Reading the interface between a nanobody and EthD

The target is ethyl tert-butyl ether degradation protein EthD from Pseudomonadota, and the binder is a nanobody of 121 residues. Every structure and binding effect described here is computed rather than measured. Residues are numbered sequentially along each chain, without an antibody numbering scheme.

Target sequence: MEKIATGATHDDPTVTFYVIYTGGPDARFDRNWYVDHHLPLVMKSWSKYGLESVAALFRSGEQNGTQVICECNFRDMAAVHAAFDSPEAAAVMADVIHFTELMPQRLRVVPI

Starting design: QVQLVESGGRLVQTGGSLRLSCAASGDTSSINAIGWFRQAPGKEREFVAAILLIRDWPYYADSVAGRFTISRDNAKNTVALQMNSLKPEDTAIYYCAAILRDNKSGEWDYWGQGTQVTVSS

Predicted starting complex, target first:
Amino acid sequence: MEKIATGATHDDPTVTFYVIYTGGPDARFDRNWYVDHHLPLVMKSWSKYGLESVAALFRSGEQNGTQVICECNFRDMAAVHAAFDSPEAAAVMADVIHFTELMPQRLRVVPI
Amino acid sequence: QVQLVESGGRLVQTGGSLRLSCAASGDTSSINAIGWFRQAPGKEREFVAAILLIRDWPYYADSVAGRFTISRDNAKNTVALQMNSLKPEDTAIYYCAAILRDNKSGEWDYWGQGTQVTVSS
Repeated sequence: MEKIATGATHDDPTVTFYVIYTGGPDARFDRNWYVDHHLPLVMKSWSKYGLESVAALFRSGEQNGTQVICECNFRDMAAVHAAFDSPEAAAVMADVIHFTELMPQRLRVVPI
Repeated sequence: QVQLVESGGRLVQTGGSLRLSCAASGDTSSINAIGWFRQAPGKEREFVAAILLIRDWPYYADSVAGRFTISRDNAKNTVALQMNSLKPEDTAIYYCAAILRDNKSGEWDYWGQGTQVTVSS
């Protein structure tokens, strides 16, 4: 007799992507533009493709390495592909010059 | 005002290569990025590639990554799309587009009239 579990499944989890900016602690990064203009542009551009939330994380301290992380939560992996291949994606990337010279790097994470 | 003119579209065989060019004129100092889109018959227009002009940062759709290269032509005020390993699925009208420095909408500001690329089997 096979027991069927009820409750949440793992077949269709939300997908988290990190956008990471790496450099020295003195690298230009306009936090006000990022929070007040860039992140709203990201939400405006990608919510229709399934982006659910963004959050900015700023490094504490003054060490080289990761300076800023954006946590981007998408409905599923299809939403990620649709957003990153969208006409809006290049416009989101083009806005980067307003707040930094650091090149954004995308990192998909898999929860355990 | 910005004007964009595409050139280089033609018929090529599968596995062949083709180079498209986008010439920008007018107030080109205001341009932040130039990109390429394509529209196949019966399909929606889709993004192909873009170059951000501050540091010539390229950005590619997954479907063309590794096959297409976007670059700025140092001899002219132009952006080129080098298309290698062409497939019939690449058949489309290819449009050049530009984003201005002051763009906050996420929508592309200017569009060219398009150039036809046809990849035969």

The starting design sits along the target helix spanning E88 to H98 and the loops on either side. In CDR1, binder N32 hydrogen bonds to the backbone of target A94. In CDR2, binder L52 and I54 rest on the helix, W57 covers target V96 and E101 to P104, and Y59 hydrogen bonds to target R106 and the F84 backbone. In CDR3, binder I99 meets target A91, and W108 meets P87 and A90. Framework residues F37, F47 and D62 touch target P87, A90 and D85, respectively.

Each mutant is made from, and compared with, the best design so far, called the reference. Replacements are always in the binder.

Problem. Say whether N to F at position 32, with I to W at position 99, raises predicted binding.

Solution. It doesn't; it lowers it sharply. Phenylalanine lacks the amide with which binder N32 can bond to the target A94 backbone, and tryptophan is much bulkier than the I99 lying against target A91. The mutant cannot be placed reliably, so lost bonding and crowding are only inferences.

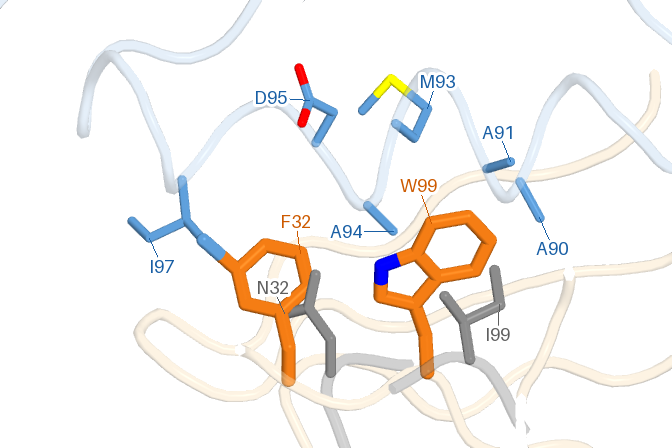
N to F at 32 and I to W at 99 near target A91 and A94, with old side chains gray, new ones orange and target residues blue. In every panel, a dashed line is a polar contact in that particular model; the discussion ignores those that don't recur across predictions.

Problem. Predict the direction in which N to L at position 32, with G to Y at position 106, shifts affinity.

Solution. Downward; affinity likely drops a long way. Leucine is about the size of asparagine, but its side chain cannot hydrogen bond. Binder G106, in CDR3, only grazes target L41, E88 and A91, and a tyrosine ring may not fit there. No dependable pose emerges to separate these explanations.

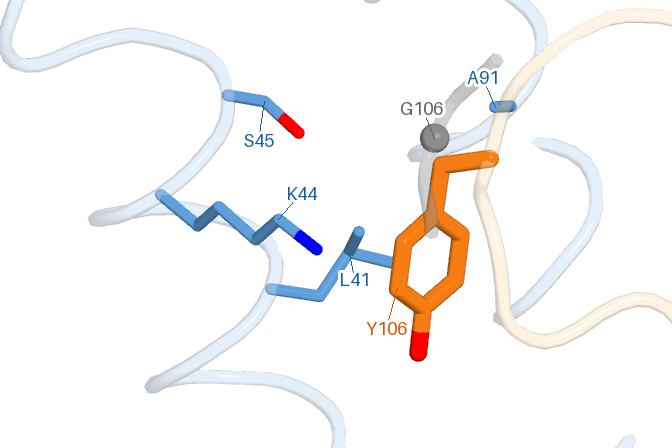
G to Y at 106, with target L41, K44, S45 and A91.

Problem. True or false: the mutant with A to G at position 33 and I to T at position 99 is predicted to bind less tightly than the reference.

Solution. True, much less tightly, and its position on the target is uncertain. Binder A33 has only slight contact with target A94, but glycine could loosen CDR1. Threonine offers target A91 less nonpolar surface than isoleucine does. Both the larger and the smaller residue at 99 fare badly, though neither is tested alone.

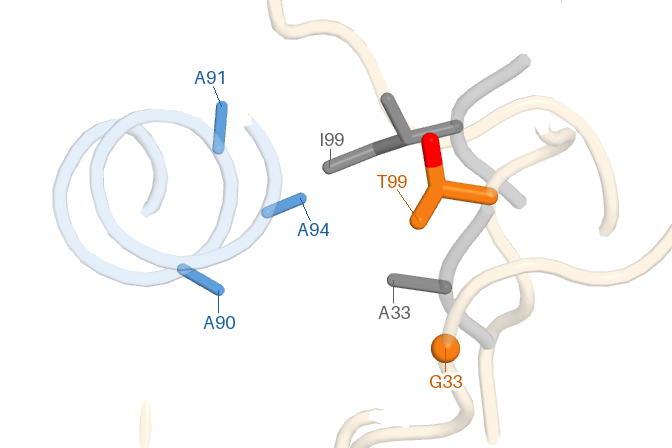
I to T at 99 and A to G at 33, with target A90, A91 and A94.

Problem. Does I to W at position 54, with G to M at position 106, reduce how well the binder holds the target?

Solution. Yes, the predicted hold is reduced. In the reference, binder I54 lies against target I97, a natural pairing of aliphatic side chains. Both replacements add bulk, which may be hard to accommodate, but the modelled complex is too uncertain to show where.

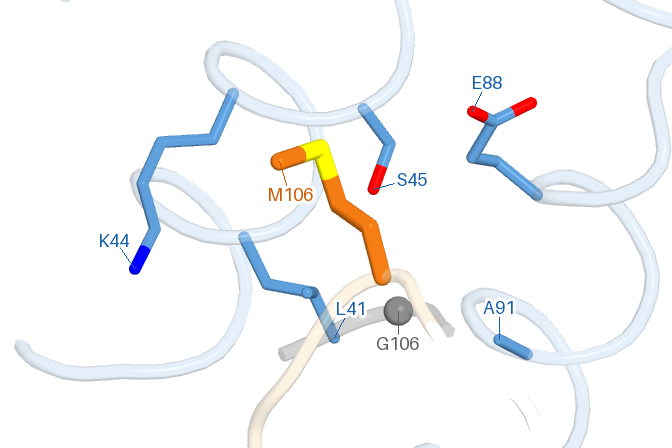
G to M at 106, with target L41, S45, E88 and A91.

Problem. Does S to D at position 105, with G to N at position 106, bring about stronger binding?

Solution. No; predicted binding about matches the reference. Binder N106 gains a hydrogen bond to target S45 and rests against E88, while binder W57 picks up target M93. Binder S105 brushes target L41 and K44; D105 brushes only K44 and forms no salt bridge. The added contacts bring no net benefit, and the starting design remains the reference.

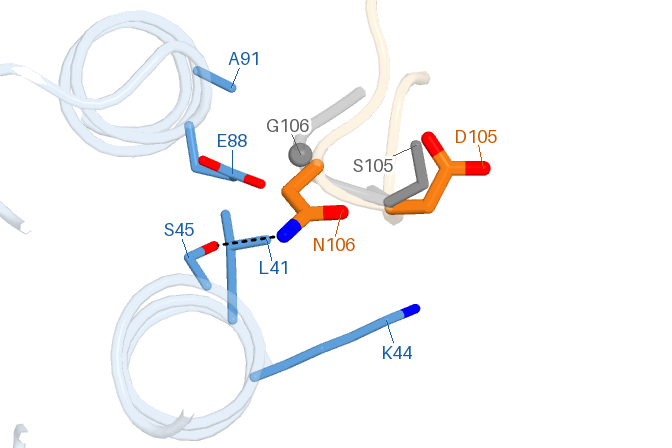
G to N at 106 and S to D at 105, with target K44, S45 and E88.

Problem. Would you expect N to Y at position 32, with I to F at position 54, to destabilise the complex?

Solution. Yes, the complex is likely destabilised. Aromatic rings replace both the binder's small hydrogen-bonding group at target A94 and its branched side chain at target I97. No trustworthy arrangement results, perhaps because the rings hold the loops away from the helix.

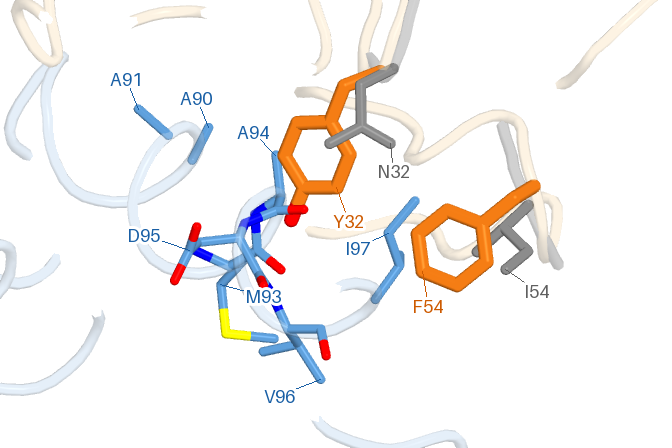
N to Y at 32 and I to F at 54, laid onto the earlier design's pose, with target A94, D95 and I97.

Problem. Say whether A to V at position 33, with L to R at position 52, raises predicted binding.

Solution. It doesn't; it lowers it greatly, leaving the pose unresolved. Binder L52 covers target M93 and A94, a nonpolar patch with little to offer a charged arginine. Valine may also crowd the spot where binder A33 skims target A94.

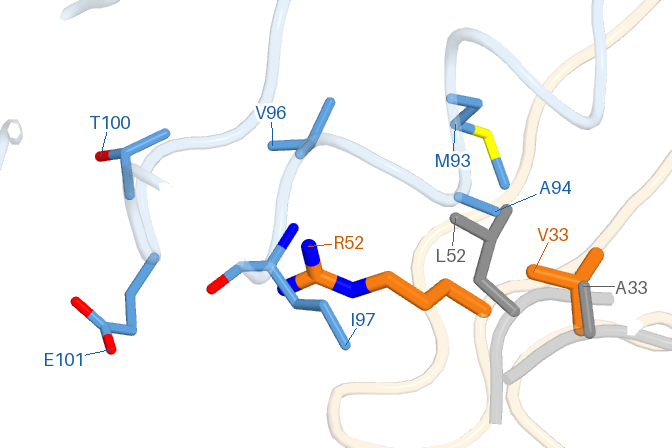
L to R at 52 and A to V at 33, with target M93, A94 and I97.

Problem. Predict the direction in which N to R at position 32, with R to S at position 101, shifts affinity.

Solution. Downward; affinity likely falls steeply, and no convincing pose is found. Binder R101 bonds to target H98 through its own backbone, which serine could in principle also do. That casts some suspicion on the long, charged arginine replacing binder N32 beside target A94.

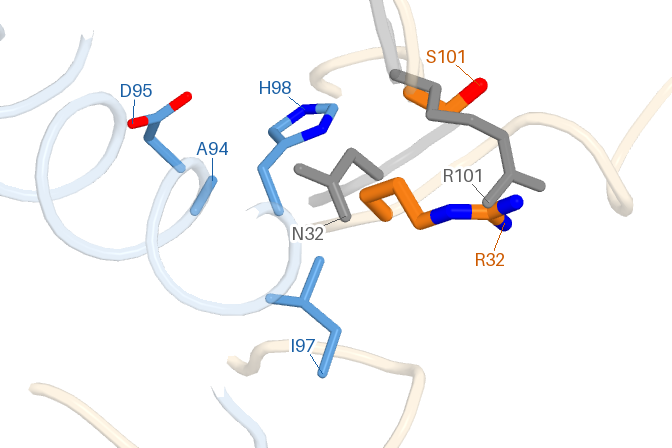
N to R at 32 and R to S at 101, with target A94, D95 and H98.

Problem. True or false: the mutant with N to H at position 32 and S to T at position 105 is predicted to bind less tightly than the reference.

Solution. True, far less tightly, with no reliable placement. Binder S105 is peripheral, near target L41 and K44, and threonine adds only a methyl group. Histidine is therefore the likelier cause. It can donate a hydrogen bond, so the site at target A94 may need asparagine's shape as well as its polarity.

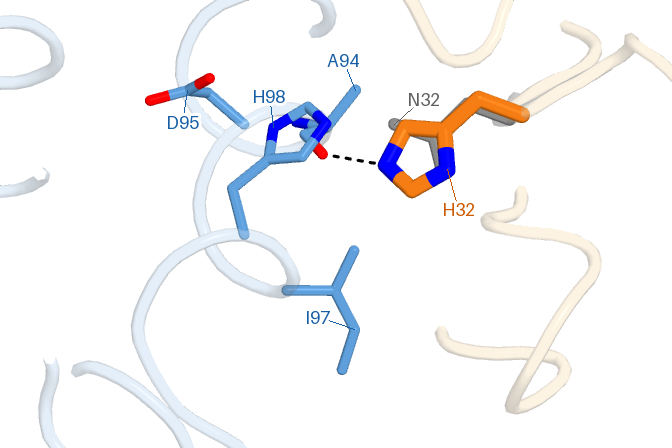
N to H at 32, with target A94, D95, I97 and H98.

Problem. Does I to K at position 54, with G to N at position 106, reduce how well the binder holds the target?

Solution. No, the predicted hold becomes firmer. Binder K54 trades nonpolar contact with target I97 for a salt bridge to target E101, and binder N106 again meets target S45 and E88. Since N106 gives no net gain alongside D105, lysine may be the useful change, unless D105 masks a benefit. This mutant becomes the reference.

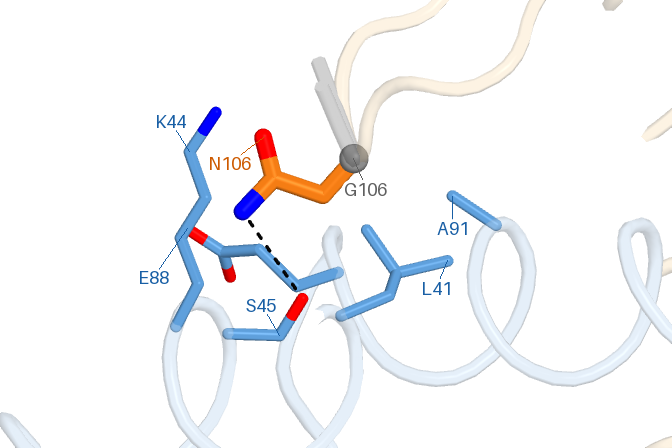
G to N at 106, with target S45, E88 and A91.

Problem. Does A to R at position 50, with K to R at position 104, bring about stronger binding?

Solution. No, predicted binding weakens severely, and the pose is in doubt. Binder A50, in CDR2, just reaches target A90, so arginine may force bulk and charge into a tight, nonpolar space. The replacement at binder 104, which lies against target W33, keeps the charge and looks milder.

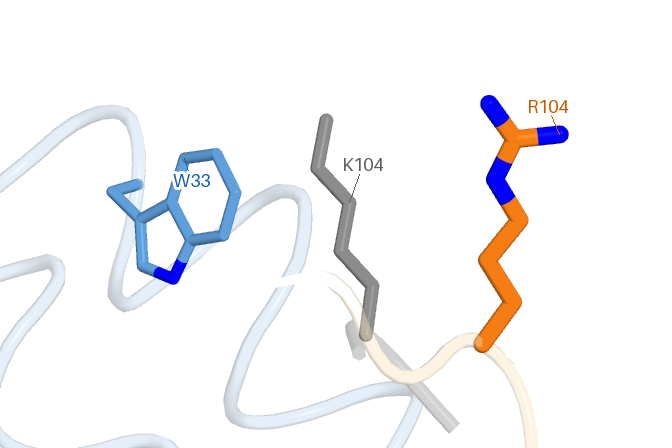
K to R at 104, laid onto the earlier design's pose, with target W33.

Problem. Would you expect R to Y at position 101, with K to R at position 104, to destabilise the complex?

Solution. No, the complex is likely stabilised. Binder Y101 keeps the I97 contact that R101 has in this reference and adds a backbone hydrogen bond to target H98. Binder R104 stays on target W33, where a flat guanidinium group may suit the ring; its acceptance here points to R50 as the previous mutant's trouble.

Nearby contacts shift. Binder N32 leaves target I97, and K54 loses its salt bridge. Binder R55 moves its hydrogen bond from the backbone of target E101 to that of T100, touches I97, and approaches the like-charged target R28. Both replacements are carried forward.

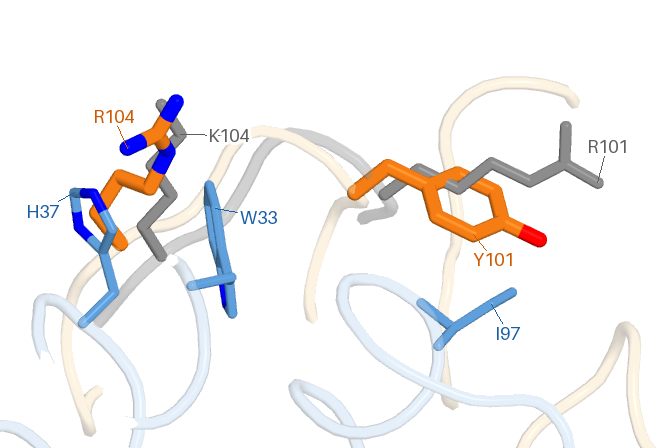
R to Y at 101 and K to R at 104, with target W33, H37 and I97.

Problem. Say whether N to F at position 32, with N to K at position 106, raises predicted binding.

Solution. It doesn't; it lowers it heavily. The replacements remove the amides that bond to target A94 and S45. Lysine might seem a good partner for target E88, but no credible complex appears in which to see such a pairing.

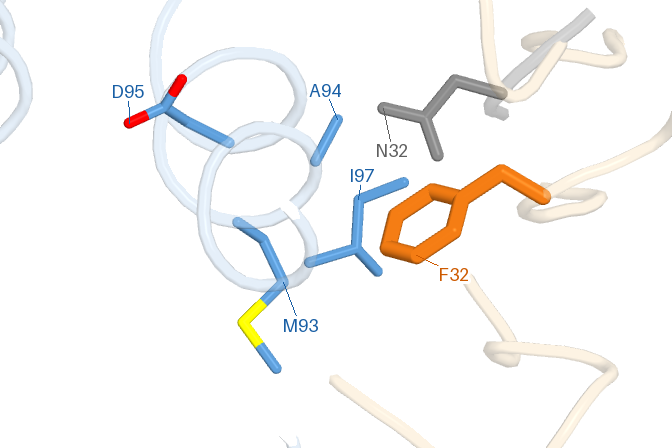
N to F at 32, with target M93, A94, D95 and I97.

Problem. Predict the direction in which L to I at position 52, with N to A at position 106, shifts affinity.

Solution. Upward; affinity likely rises. Binder I52 covers target M93 and A94 as leucine does, perhaps with a better fit. Binder A106 keeps contact with target E88 but gives up the hydrogen bond to S45, and binder R55 loses its bond to target T100. Neither bond seems essential, and this mutant is the new reference.

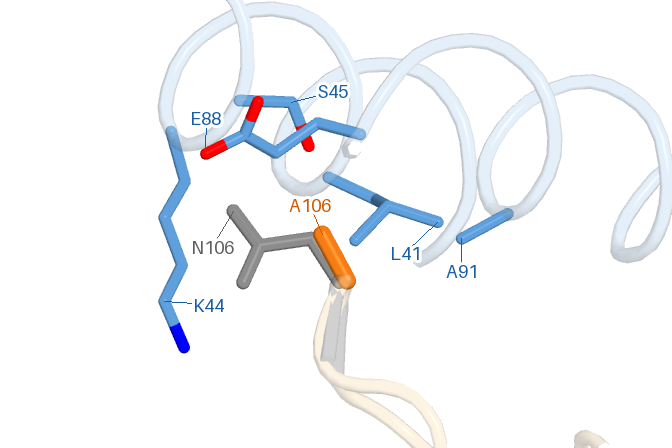
N to A at 106, with target S45, E88 and A91.

Problem. True or false: the mutant with Y to I at position 101 is predicted to bind less tightly than the reference.

Solution. False; it is predicted to bind more tightly. Binder I101 retains both the contact with target I97 and the backbone bond to H98, while binder R55 regains its bond to target T100. This lone replacement earns the credit, plausibly because a compact aliphatic side chain fits I97 better than a ring. It is kept.

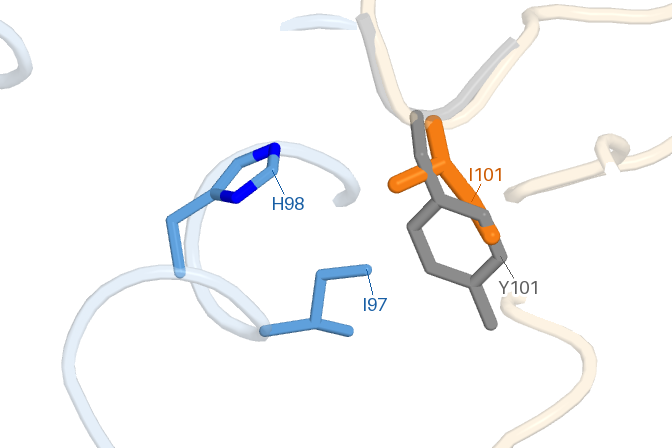
Y to I at 101, with target I97 and H98.

Problem. Does I to V at position 52, with R to V at position 104, reduce how well the binder holds the target?

Solution. Yes, the predicted hold is reduced. Binder V52 still touches target M93 and A94, V104 still touches target W33, and binder F47 even gains target S86. The shorter side chains probably cover their partners less fully, and valine cannot offer W33 a positive charge.

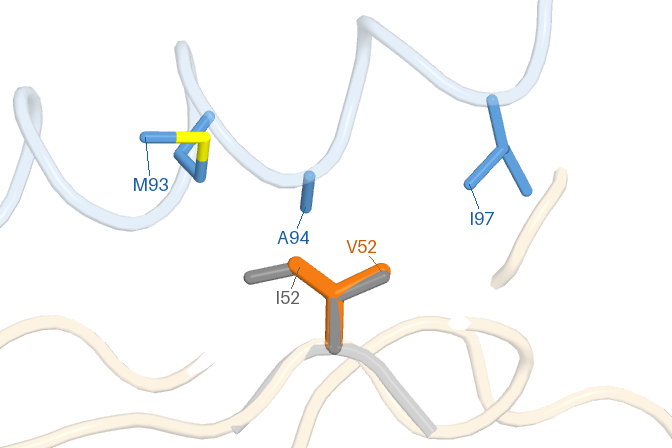
I to V at 52, with target M93, A94 and I97.

Problem. Does I to L at position 52, with R to K at position 104, bring about stronger binding?

Solution. No, predicted binding weakens. Both positions return to their starting residues and keep the same target partners, M93 and A94 for 52 and W33 for 104. The contacts do not explain the loss, but at least one of binder I52 and R104 appears to matter.

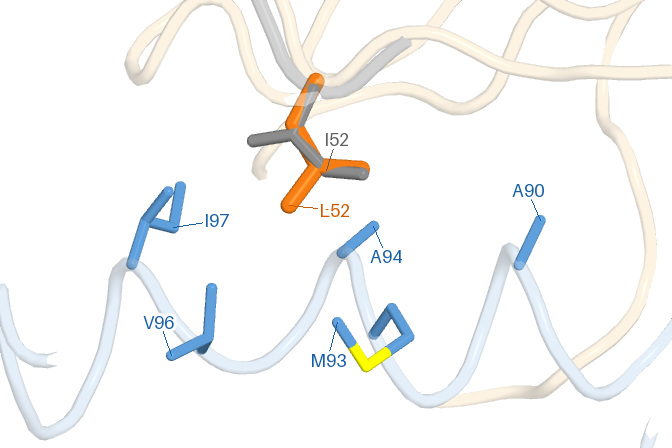
I to L at 52, with target A90, M93, A94 and I97.

Problem. Would you expect I to R at position 101, with A to T at position 106, to destabilise the complex?

Solution. Yes, the complex is likely destabilised. Binder R101 keeps the backbone bond to target H98 but loses contact with I97, and binder R55 parts from target T100 and R28. Binder T106 adds target S45 to its E88 contact, and binder K54 reaches target I97, apparently without compensating. The result fits a preference for isoleucine at 101, though threonine may contribute.

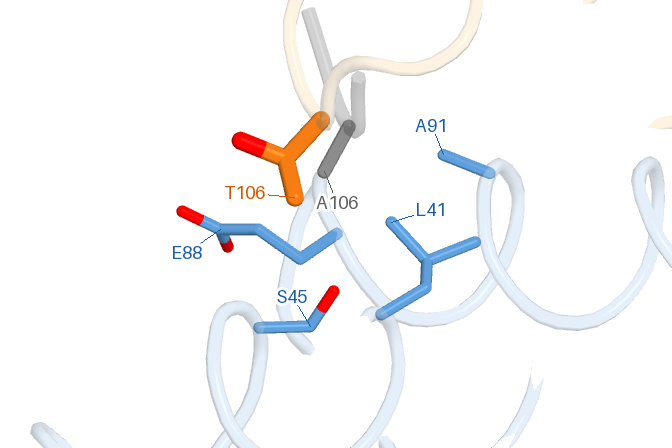
A to T at 106, with target L41, S45, E88 and A91.

Problem. Say whether N to I at position 32, with W to V at position 57, raises predicted binding.

Solution. It doesn't; it lowers it drastically, and the binder's placement becomes unreliable. Isoleucine cannot reproduce the side-chain hydrogen bonding of binder N32, which here touches target A94 and I97. Valine is too small to span target V96 and E101 to P104 as binder W57 does. Either loss could suffice.

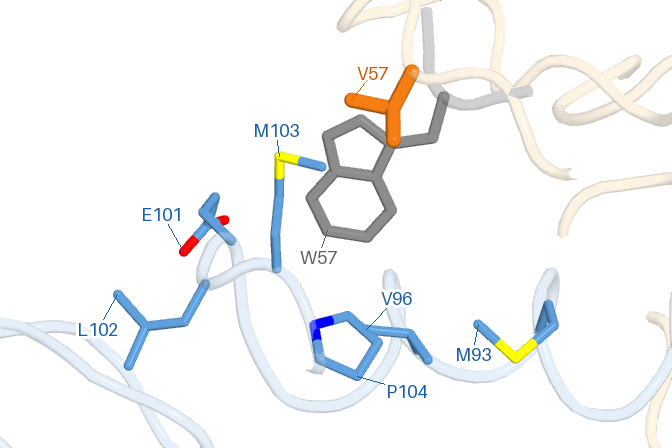
W to V at 57, with target V96, E101, L102, M103 and P104.

The best design overall carries L to I at position 52, I to K at 54, R to I at 101, K to R at 104 and G to A at 106. It is predicted to bind far better than the start, and its interface is modelled with confidence.

Final design: QVQLVESGGRLVQTGGSLRLSCAASGDTSSINAIGWFRQAPGKEREFVAAIILKRDWPYYADSVAGRFTISRDNAKNTVALQMNSLKPEDTAIYYCAAILIDNRSAEWDYWGQGTQVTVSS

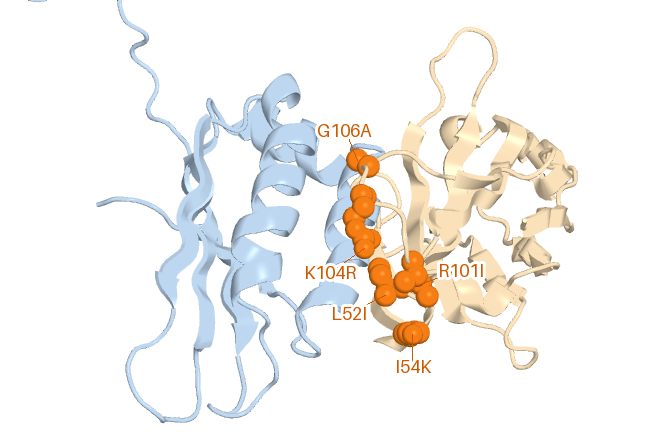
The whole final complex, with the target pale blue, the binder pale orange and side chains that differ from the start as orange spheres.

The predictions favor a close, mostly nonpolar fit along the target helix, with isoleucine at binder 52 for M93 and A94, at 99 for A91, and at 101 for I97. They favor asparagine at binder 32, bonded to the target A94 backbone: every mutant replacing it fares worse, though each carries a second change. Binder W57, Y59 and W108 supply broad aromatic contact around the helix ends, although the last two are never varied.

At the edges, the predictions favor arginine at binder 104 against target W33 and a small residue at 106 beside target E88. Positive charge appears to suit target E101, whose salt bridge in the final design comes from binder R55 rather than K54. They disfavor the mutants with arginine at binder 50 or 52, aromatic rings at 54, long or bulky side chains at 106, or any departure from alanine at 33, with the caution that all of these are tested only in pairs.